The starting design was a 64-residue minibinder whose two helices lay against the SCO2-like protein RF_0960 from Rickettsia felis. Its first helix ran from the target's N-terminal helix to a partly aromatic surface of strands and loops, while its second helix covered neighbouring loops and paired basic side chains with acidic ones on the target. All structures and binding outcomes described here were predicted computationally, and none was measured.

Target sequence: MKMQSNVIKIIIVISLLIGVGALYLLLSLRTPEKPLAGQVNIYEDNVKIGGDFELIDQNGEIFNSDELKGNLSLIYFGFTSCPDICPTSLNKMTEIVEILNKHKIDILPVFITIDPKRDTPIVLKEYLKHFHPKFIGLTGNEQQIKGVTDKFKVFYARVNGDDDDPNYMLDHSSFTYLIDANGKYLKHFYLDSSPKEIMEFLKGN

Starting binder sequence: MSEEEQREILRQYMEDWRMLRITLAMLEQESREGGEGSRRQSEVEKRRALRIFLTKYRRLARKL

Backbone model:
């Protein structure tokens, strides 16, 4: 069954319309209230966030996700050419690491690039000098980055239309993921989450 | 574009759509369970996820 390029365009467009319509309906029906017996929890049925990965660190060495086990980790996905939210997030992660260290809680700050073409190991190493010394910077080939972003449900895309522009910009998910010592996802935090909020979460768990 | 490439694009689209649904459900649950600040950030991230998805596939459709 062959599909021509025009047929694929039509399918994508129709799927986008259906998807927007479904999202609109979901947003309109967000009055769930209530805990009813028999209601399905979509979140629990569909979600495993995180997983094992193999990447390349800022020293050019192979980095296996097993190297994070035994420690809490904060993982952020971004790119070094990001002008605003990435530096802000990494500064926040630096603050969190410092505060937790004062309370004798070790946590590893991890930066994983979504832009491996521009973010080589040397680029990451130089970039991370501006943040906490414990930062681990991870890059890799396109397949490695796709694998890890799929596992963490990270979205990213170029914001302009030209594929040939070497100065392209990306939009991406801005979560910071908290991972426990077994490599299990615990929670994600936002740009505005305070170090106190993270500390309170850790104390209650 | 080869038939194999077309099938891979469709597969990628379907997986990204599944990821989008999961992400939006996650953020909706946090919006309902979190405080005011968490609710505001959750709404920002929902819009971002949708914008990213639409941007990616609008660009891809133009190339086809």
């Amino acid at each position: 069954m062959k599909m021509q390029s025009n047929v694929i365009k039509i399918i994508i467009v129709i799927s986008l319309l259906i998807g927007v319509g479904a999202l609109y309906l979901l947003l309109s029906l967000r009055t769930p209230e209530k805990p009813l017996a028999g209601q399905v929890n979509i979140y629990e049925d569909n979600v495993k966030i995180g997983g094992d990965f193999e990447l390349i660190d800022q020293n050019g060495e192979i980095f296996n996700s097993d190297e994070l086990k035994g420690n809490l980790s904060l993982i952020y996905f971004g790119f070094t050419s990001c002008p605003d939210i990435c530096p802000t997030s990494l500064n926040k992660m630096t603050e969190i690491v410092e505060i937790l260290n004062k309370h004798k809680i070790d946590i590893l700050p991890v930066f994983i690039t979504i832009d491996p073409k521009r973010d080589t190991p040397i680029v990451l190493k130089e970039y991370l000098k501006h943040f906490h010394p414990k930062f681990i910077g991870l890059t890799g080939n396109e397949q490695q980055i796709k694998g890890v972003t799929d596992k963490f449900k990270v979205f990213y895309a170029r914001v302009n239309g030209d594929d040939d522009d070497p100065n392209y910009m990306l939009d991406h998910s801005s979560f910071t993921y908290l991972i426990d010592a077994n490599g299990k996802y615990l929670k994600h935090f936002y740009l505005d989450s305070s170090p106190k909020e993270i500390m309170e979460f850790l104390k209650g768990n | 574009m080869s038939e194999e490439e077309q099938r891979e694009i469709l597969r990628q689209y379907m997986e990204d759509w599944r990821m989008l649904r999961i992400t939006l459900a996650m953020l909706e649950q946090e919006s309902r369970e979190g405080g005011e600040g968490s609710r505001r950030q959750s709404e920002v991230e929902k819009r971002r996820a949708l914008r990213i998805f639409l941007t990616k596939y609008r660009r891809l459709a133009r190339k086809l």

Each trial was compared with the baseline, the best design up to that point. Substitutions were always in the binder and were carried forward only where stated.

Trial 1 put leucine in place of Gln6 and glycine in place of Ser31, and the pair was expected to enhance affinity. Gln6 had touched target Ile8 and hydrogen-bonded to the backbone of target Met3. In a shifted pose, Leu6 lay against target Ile10 and Ile11, plausible partners for a nonpolar side chain. Position 31 made no lasting contact in either form, but the two effects were not separated. Both substitutions entered the baseline.

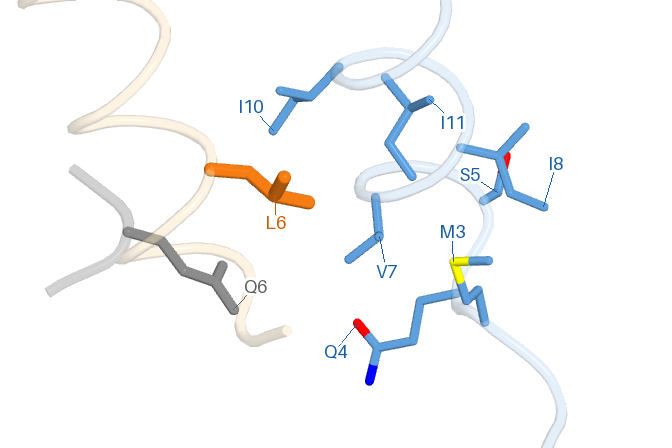
Leucine in place of Gln6 near target Met3, Ile8, Ile10 and Ile11, with the old side chain gray, the new one orange and target residues blue. The close-ups each come from a single predicted structure, whose polar contacts are dashed; the description keeps to bonds found in a majority of the models.

In trial 2, tyrosine in place of Leu6 and glutamine in place of Arg48 gave a far poorer predicted binder. The variant could not be placed reliably on the target, leaving its contacts unknown. Glutamine could not preserve the salt bridge from Arg48 to target Asp171, but the bulkier ring at position 6 may also have contributed.

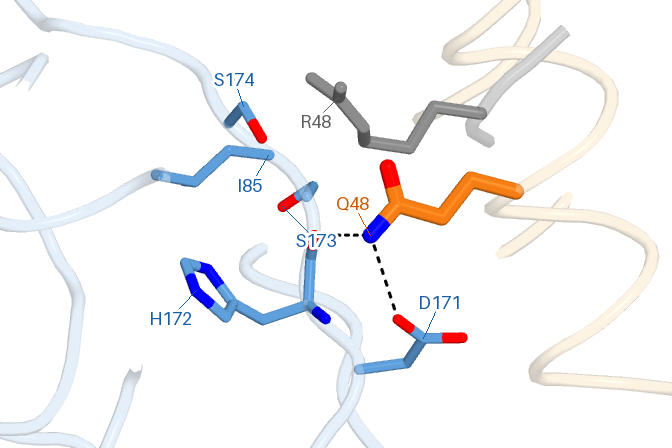
Glutamine in place of Arg48, with target Asp171, His172 and Ser174.

With tyrosine in place of Met26 and lysine in place of Arg48, trial 3 scored below the baseline. Met26 had rested on target Tyr43 and His188; Tyr26 hydrogen-bonded to target Tyr185 and His188 as the binder moved. Lys48 kept the positive charge, yet exchanged the salt bridge to target Asp171 for a hydrogen bond to target Ser174. Either substitution could have been responsible.

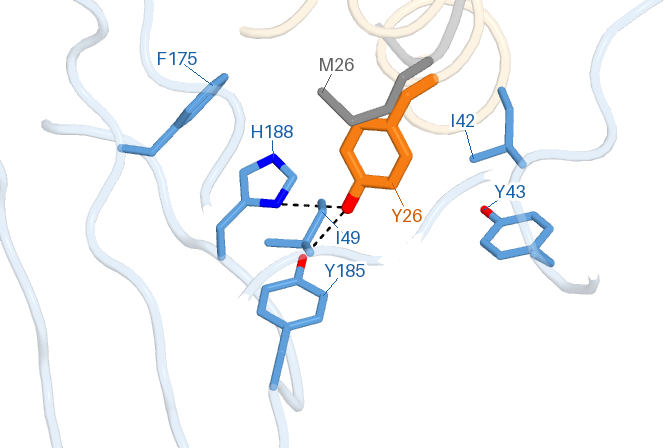
Tyrosine in place of Met26, with target Ile42, Ile49, Tyr185 and His188.

Trial 4 tested glutamine in place of Arg59, and the predicted effect was negative. The salt bridge to target Asp163 gave way to packing and a backbone hydrogen bond at target Arg158. The pose also changed, separating binder Thr23 from target Phe155, so the cost may have come from the lost charge pair or from the wider rearrangement.

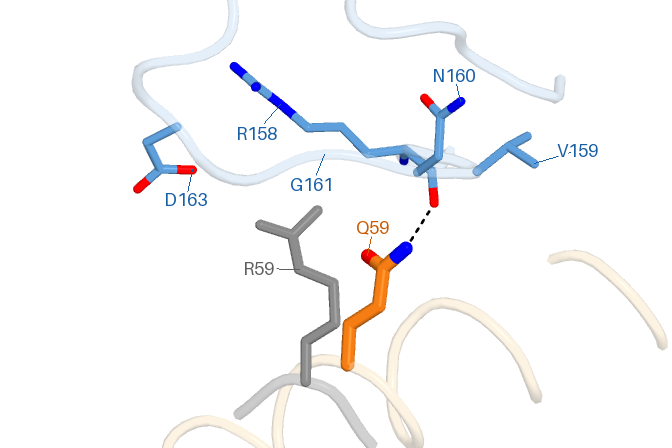
Glutamine in place of Arg59, beside target Arg158, Gly161 and Asp163.

Phenylalanine in place of Leu20, in trial 5, produced a better predicted binder. Leu20 had touched target Leu25 and Phe155, whereas Phe20 engaged only the latter. The binder settled differently, bringing its Ile22 and Ala25 against target Ile42. Pairing two aromatic rings may have favored this seating, and Phe20 was carried forward.

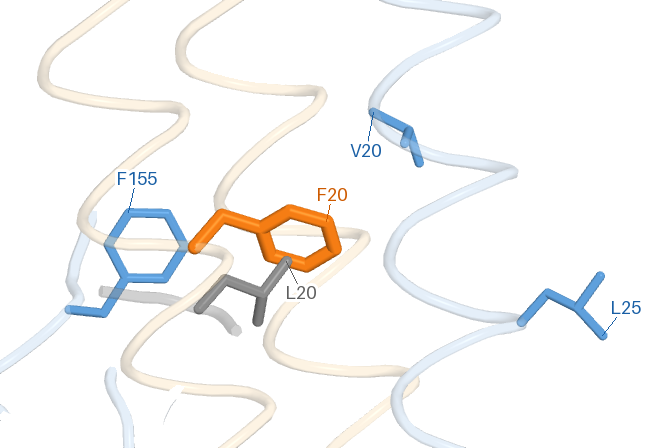
Phenylalanine in place of Leu20, with target Val20, Leu25 and Phe155.

Trial 6 introduced tyrosine in place of Met26 alone, which was expected to reduce affinity greatly. In this baseline, Met26 nestled among target Val40, Ile49, Phe175, Tyr177 and His188, with its backbone hydrogen-bonded to His188. Tyr26 reached target Tyr43 but retained only the packing with Ile49 and His188, and the binder was displaced. The rigid ring probably fitted poorly where a flexible chain had been accommodated.

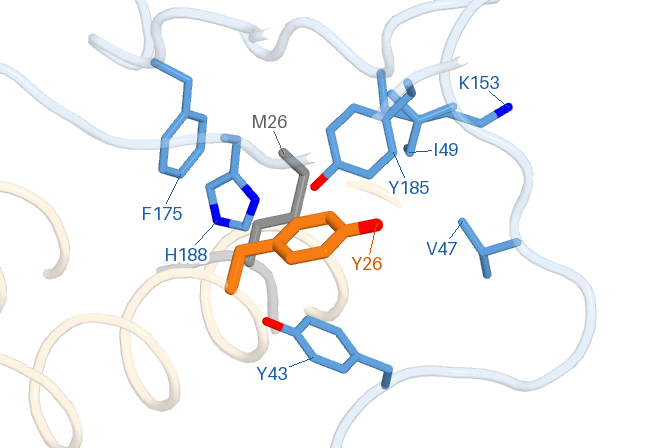
Tyrosine in place of Met26, among target Tyr43, Ile49, Phe175 and His188.

Trial 7 combined proline in place of Met1, leucine in place of Trp17 and alanine in place of Leu27, and it scored above the baseline. Pro1 picked up target Lys9, while Leu17 kept target Leu23 but left Gly19 and Val20. Leu27 had leaned on target Phe175 and Tyr190; Ala27 instead hydrogen-bonded to Tyr190 through its backbone. Smaller side chains may have allowed a closer fit, although no single substitution could be credited. All three were retained.

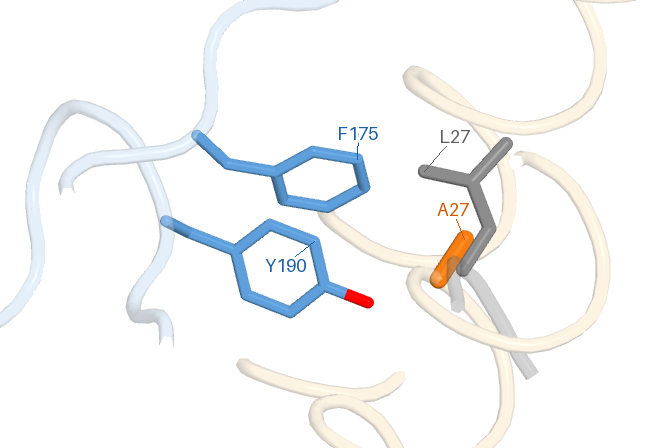
Alanine in place of Leu27, beside target Phe175 and Tyr190.

For trial 8, leucine in place of Phe20 and arginine in place of Gln41, the predicted effect was negative. Arg41 turned a hydrogen bond with target Asp192 into a salt bridge and also bonded to target Ser193. Leu20 still touched target Phe155 but traded target Leu23 for Leu25 in an altered pose. Given trial 5, losing the aromatic ring was the likelier cause.

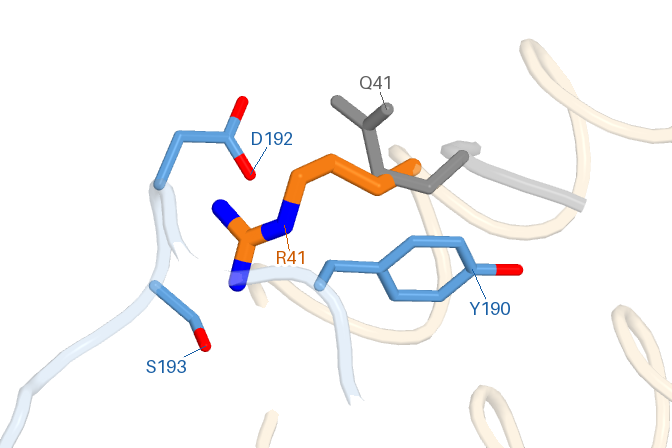
Arginine in place of Gln41, with target Tyr190, Asp192 and Ser193.

Trial 9 placed methionine in place of Arg21, isoleucine in place of Gln29 and leucine in place of Tyr57, leaving predicted affinity about the same. Position 21 moved from target Leu23 to Leu25 and Tyr43, position 29 moved from target Pro35 to Pro32, and position 57 lost touch with target Leu16. These nonpolar exchanges may have been minor or may have offset one another.

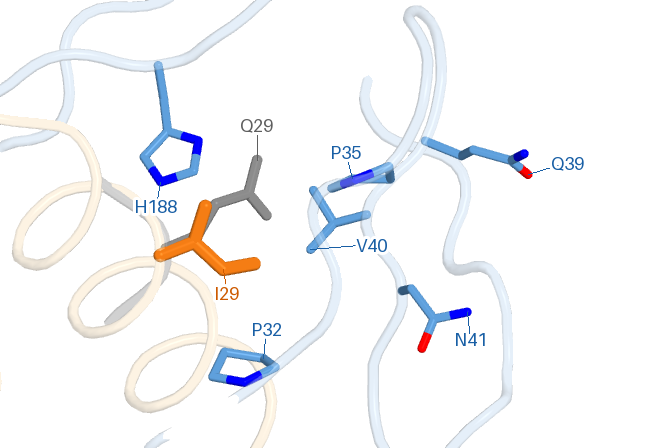
Isoleucine in place of Gln29, near target Pro32, Pro35 and His188.

In trial 10, alanine in place of Glu30 was expected to enhance affinity. Glu30 had formed a salt bridge with target Lys187 but also lay near the negative charge of target Glu197. Ala30 kept contact with target Tyr190, while binder Met26 gained target Ile49 and binder Gln29 gained target His188. Relief of repulsion or crowding apparently outweighed the lost salt bridge, and Ala30 joined the baseline.

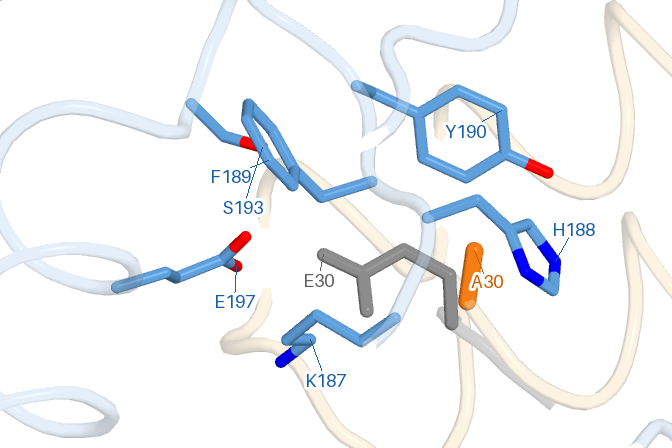
Alanine in place of Glu30, with target Lys187, Tyr190 and Glu197.

Glutamine in place of Met26 scored about level with the baseline in trial 11. Gln26 preserved contact with target Val40, Phe175 and His188, lost Ile49, and hydrogen-bonded to target Tyr177 and the backbone of target Lys153. Set against the tyrosine result, this suggested that a slender, flexible shape mattered more here than a strictly nonpolar character.

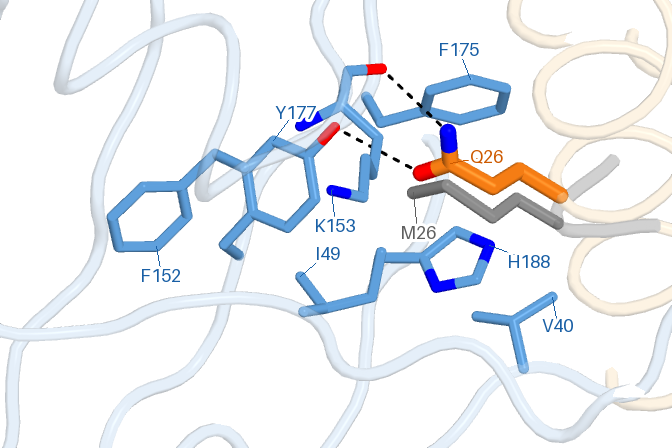
Glutamine in place of Met26, among target Val40, Lys153, Phe175, Tyr177 and His188.

Trial 12 used phenylalanine in place of Met26, lysine in place of Ile52 and tryptophan in place of Lys56, and the predicted effect was strongly negative. No dependable binding arrangement emerged. In the baseline, Ile52 had covered target Phe155, Tyr156, Asp171 and His172, and Lys56 had bonded to the backbone of target Tyr156. A charge at a packed position and two bulky rings were all plausible, but inseparable, causes.

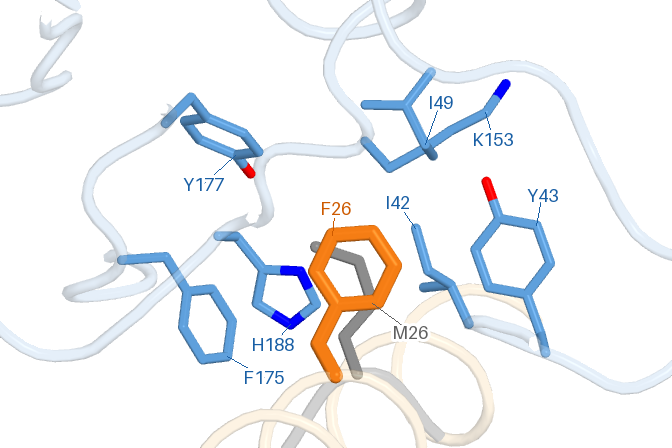
Phenylalanine in place of Met26, with target Ile49, Phe175, Tyr177 and His188.

Trial 13, with glutamine in place of both Arg18 and Arg21 and valine in place of Gln29, gave a comparable predicted binder. Gln18 removed a positive charge near target Lys153, but Gln21 gave up packing against target Leu23 and Ile42. Val29 kept target His188 and lost Pro35. Reduced repulsion may have balanced reduced packing.

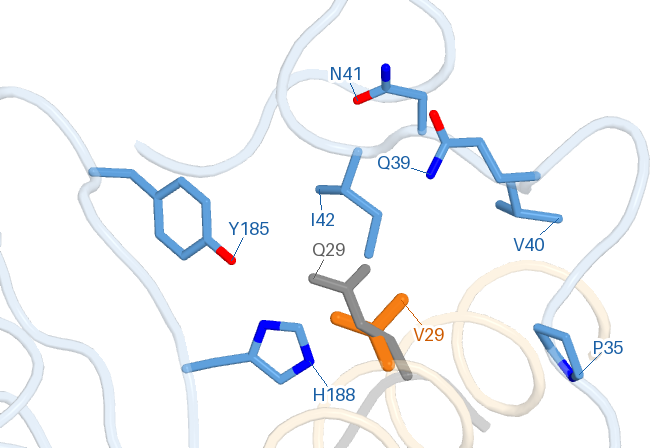
Valine in place of Gln29, near target Pro35, Val40 and His188.

Arginine in place of Gln41, tested alone in trial 14, was expected to leave affinity essentially unchanged. Like glutamine, it lay against target Tyr190, and it added a salt bridge to target Asp192 and a hydrogen bond to target Ser174. The cost of removing water from these groups may have cancelled the gain. This result again pointed to Leu20 as the liability in trial 8.

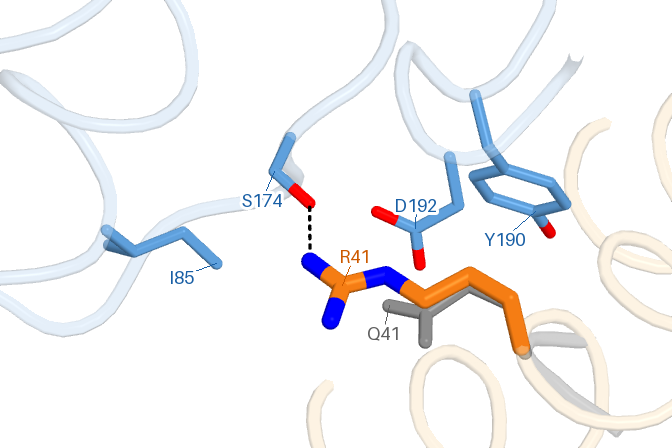
Arginine in place of Gln41, beside target Ser174, Tyr190 and Asp192.

In trial 15, methionine in place of both Pro1 and Arg21, together with glutamate in place of Arg32, had a neutral predicted effect. Neither residue at position 1 held a persistent contact, and Arg32 had only grazed target Pro32, so little was at stake there. Met21 exchanged target Leu23 and Ile42 for Tyr43, with no evident net benefit.

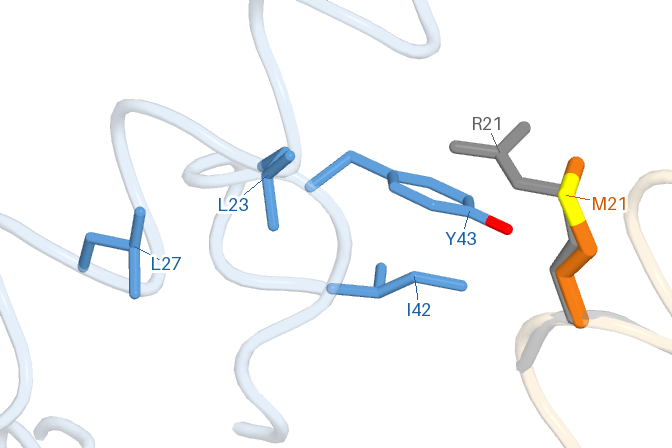
Methionine in place of Arg21, with target Leu23, Ile42 and Tyr43.

Trial 16 put aspartate in place of both Ser38 and Arg59 and scored close to the baseline. Asp38 kept a hydrogen bond to target Ser193 and touched Tyr190, but faced the like charge of target Glu197, to which serine had bonded. Asp59 made no stable contact. Arg59 by now lay near target Arg158 without its earlier salt bridge, which may explain why replacing it was tolerated here and not in trial 4.

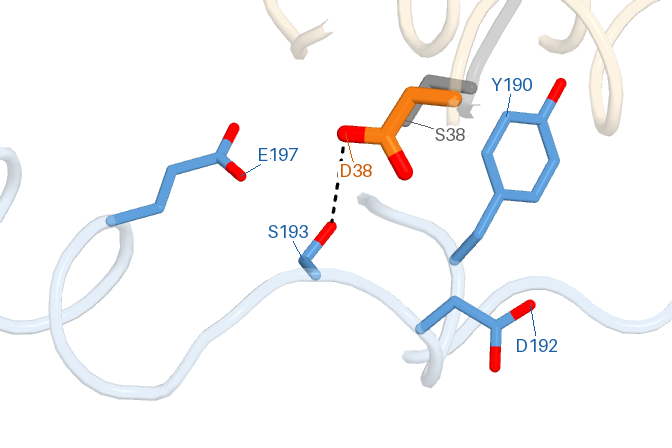
Aspartate in place of Ser38, near target Tyr190, Ser193 and Glu197.

Phenylalanine in place of Tyr13, in trial 17, yielded neither a better nor a poorer predicted binder. The ring stayed on target Leu16 and also reached target Val20. The tyrosine hydroxyl therefore seemed dispensable against this nonpolar stretch of the target's N-terminal helix.

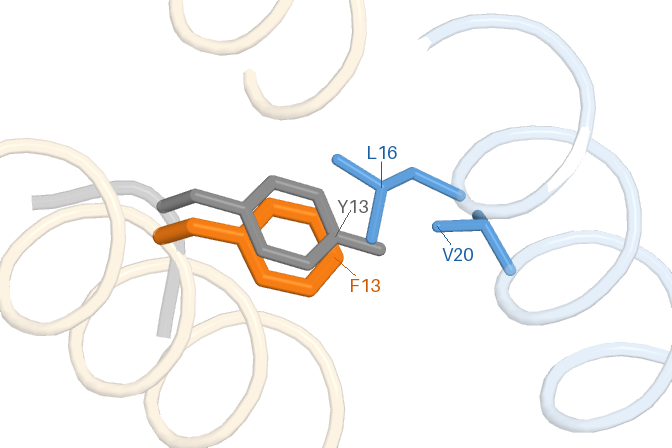
Phenylalanine in place of Tyr13, beside target Leu16 and Val20.

Trial 18 tested phenylalanine in place of Tyr57, and the predicted effect was negligible. Tyr57 had touched target Leu16, whereas Phe57 spread across target Val13, Leu16 and Leu17. The broader packing brought no advantage, and together with the tolerance of leucine in trial 9, this suggested that the position contributed little.

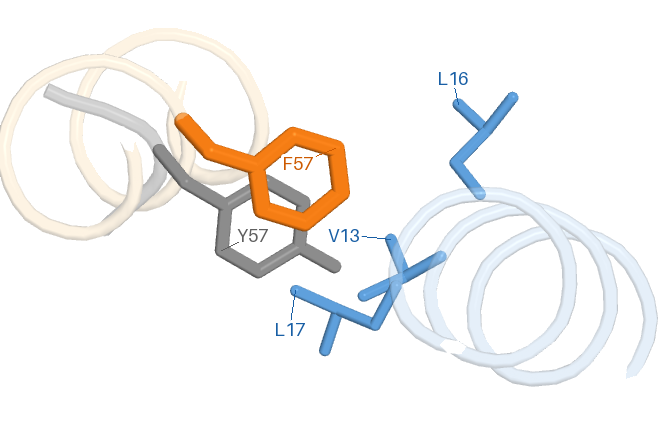
Phenylalanine in place of Tyr57, with target Val13, Leu16 and Leu17.

The best design in the series was the variant from trial 10, which scored far above the starting design and had a confidently predicted interface. It differed from the start by Pro1, Leu6, Leu17, Phe20, Ala27, Ala30 and Gly31.

Its sequence was: PSEEELREILRQYMEDLRMFRITLAMAEQAGREGGEGSRRQSEVEKRRALRIFLTKYRRLARKL

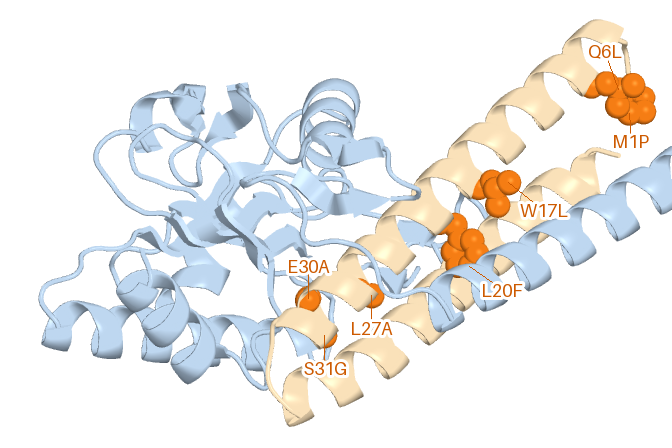
The whole final complex, with the target pale blue, the binder pale orange and the side chains that differ from the start as orange spheres.

Overall, the predictions favored a binder whose first helix fitted closely against target Phe155, Phe175, His188 and Tyr190. The clearest preferences, each supported by a single substitution, were phenylalanine over leucine at binder position 20, a flexible, slender residue such as methionine or glutamine at 26, and alanine over glutamate at 30, near target Glu197. Leucine at binder positions 6 and 17 and alanine at 27 were favored only as members of groups. On the second helix, the best design kept Arg48 paired with target Asp171, and Ile52 and Lys56 against the loop around target Phe155, although these were changed only in combination with other positions.

The predictions disfavored an aromatic ring at binder position 26, as well as glutamine at 59 while arginine there bridged to target Asp163. Every variant that replaced Arg48 also fell below its baseline. Adding a salt bridge at position 41 or more nonpolar contact at 13 and 57 made little difference, so the modelled preference was for a good fit at the central aromatic surface over additional contacts around its edge.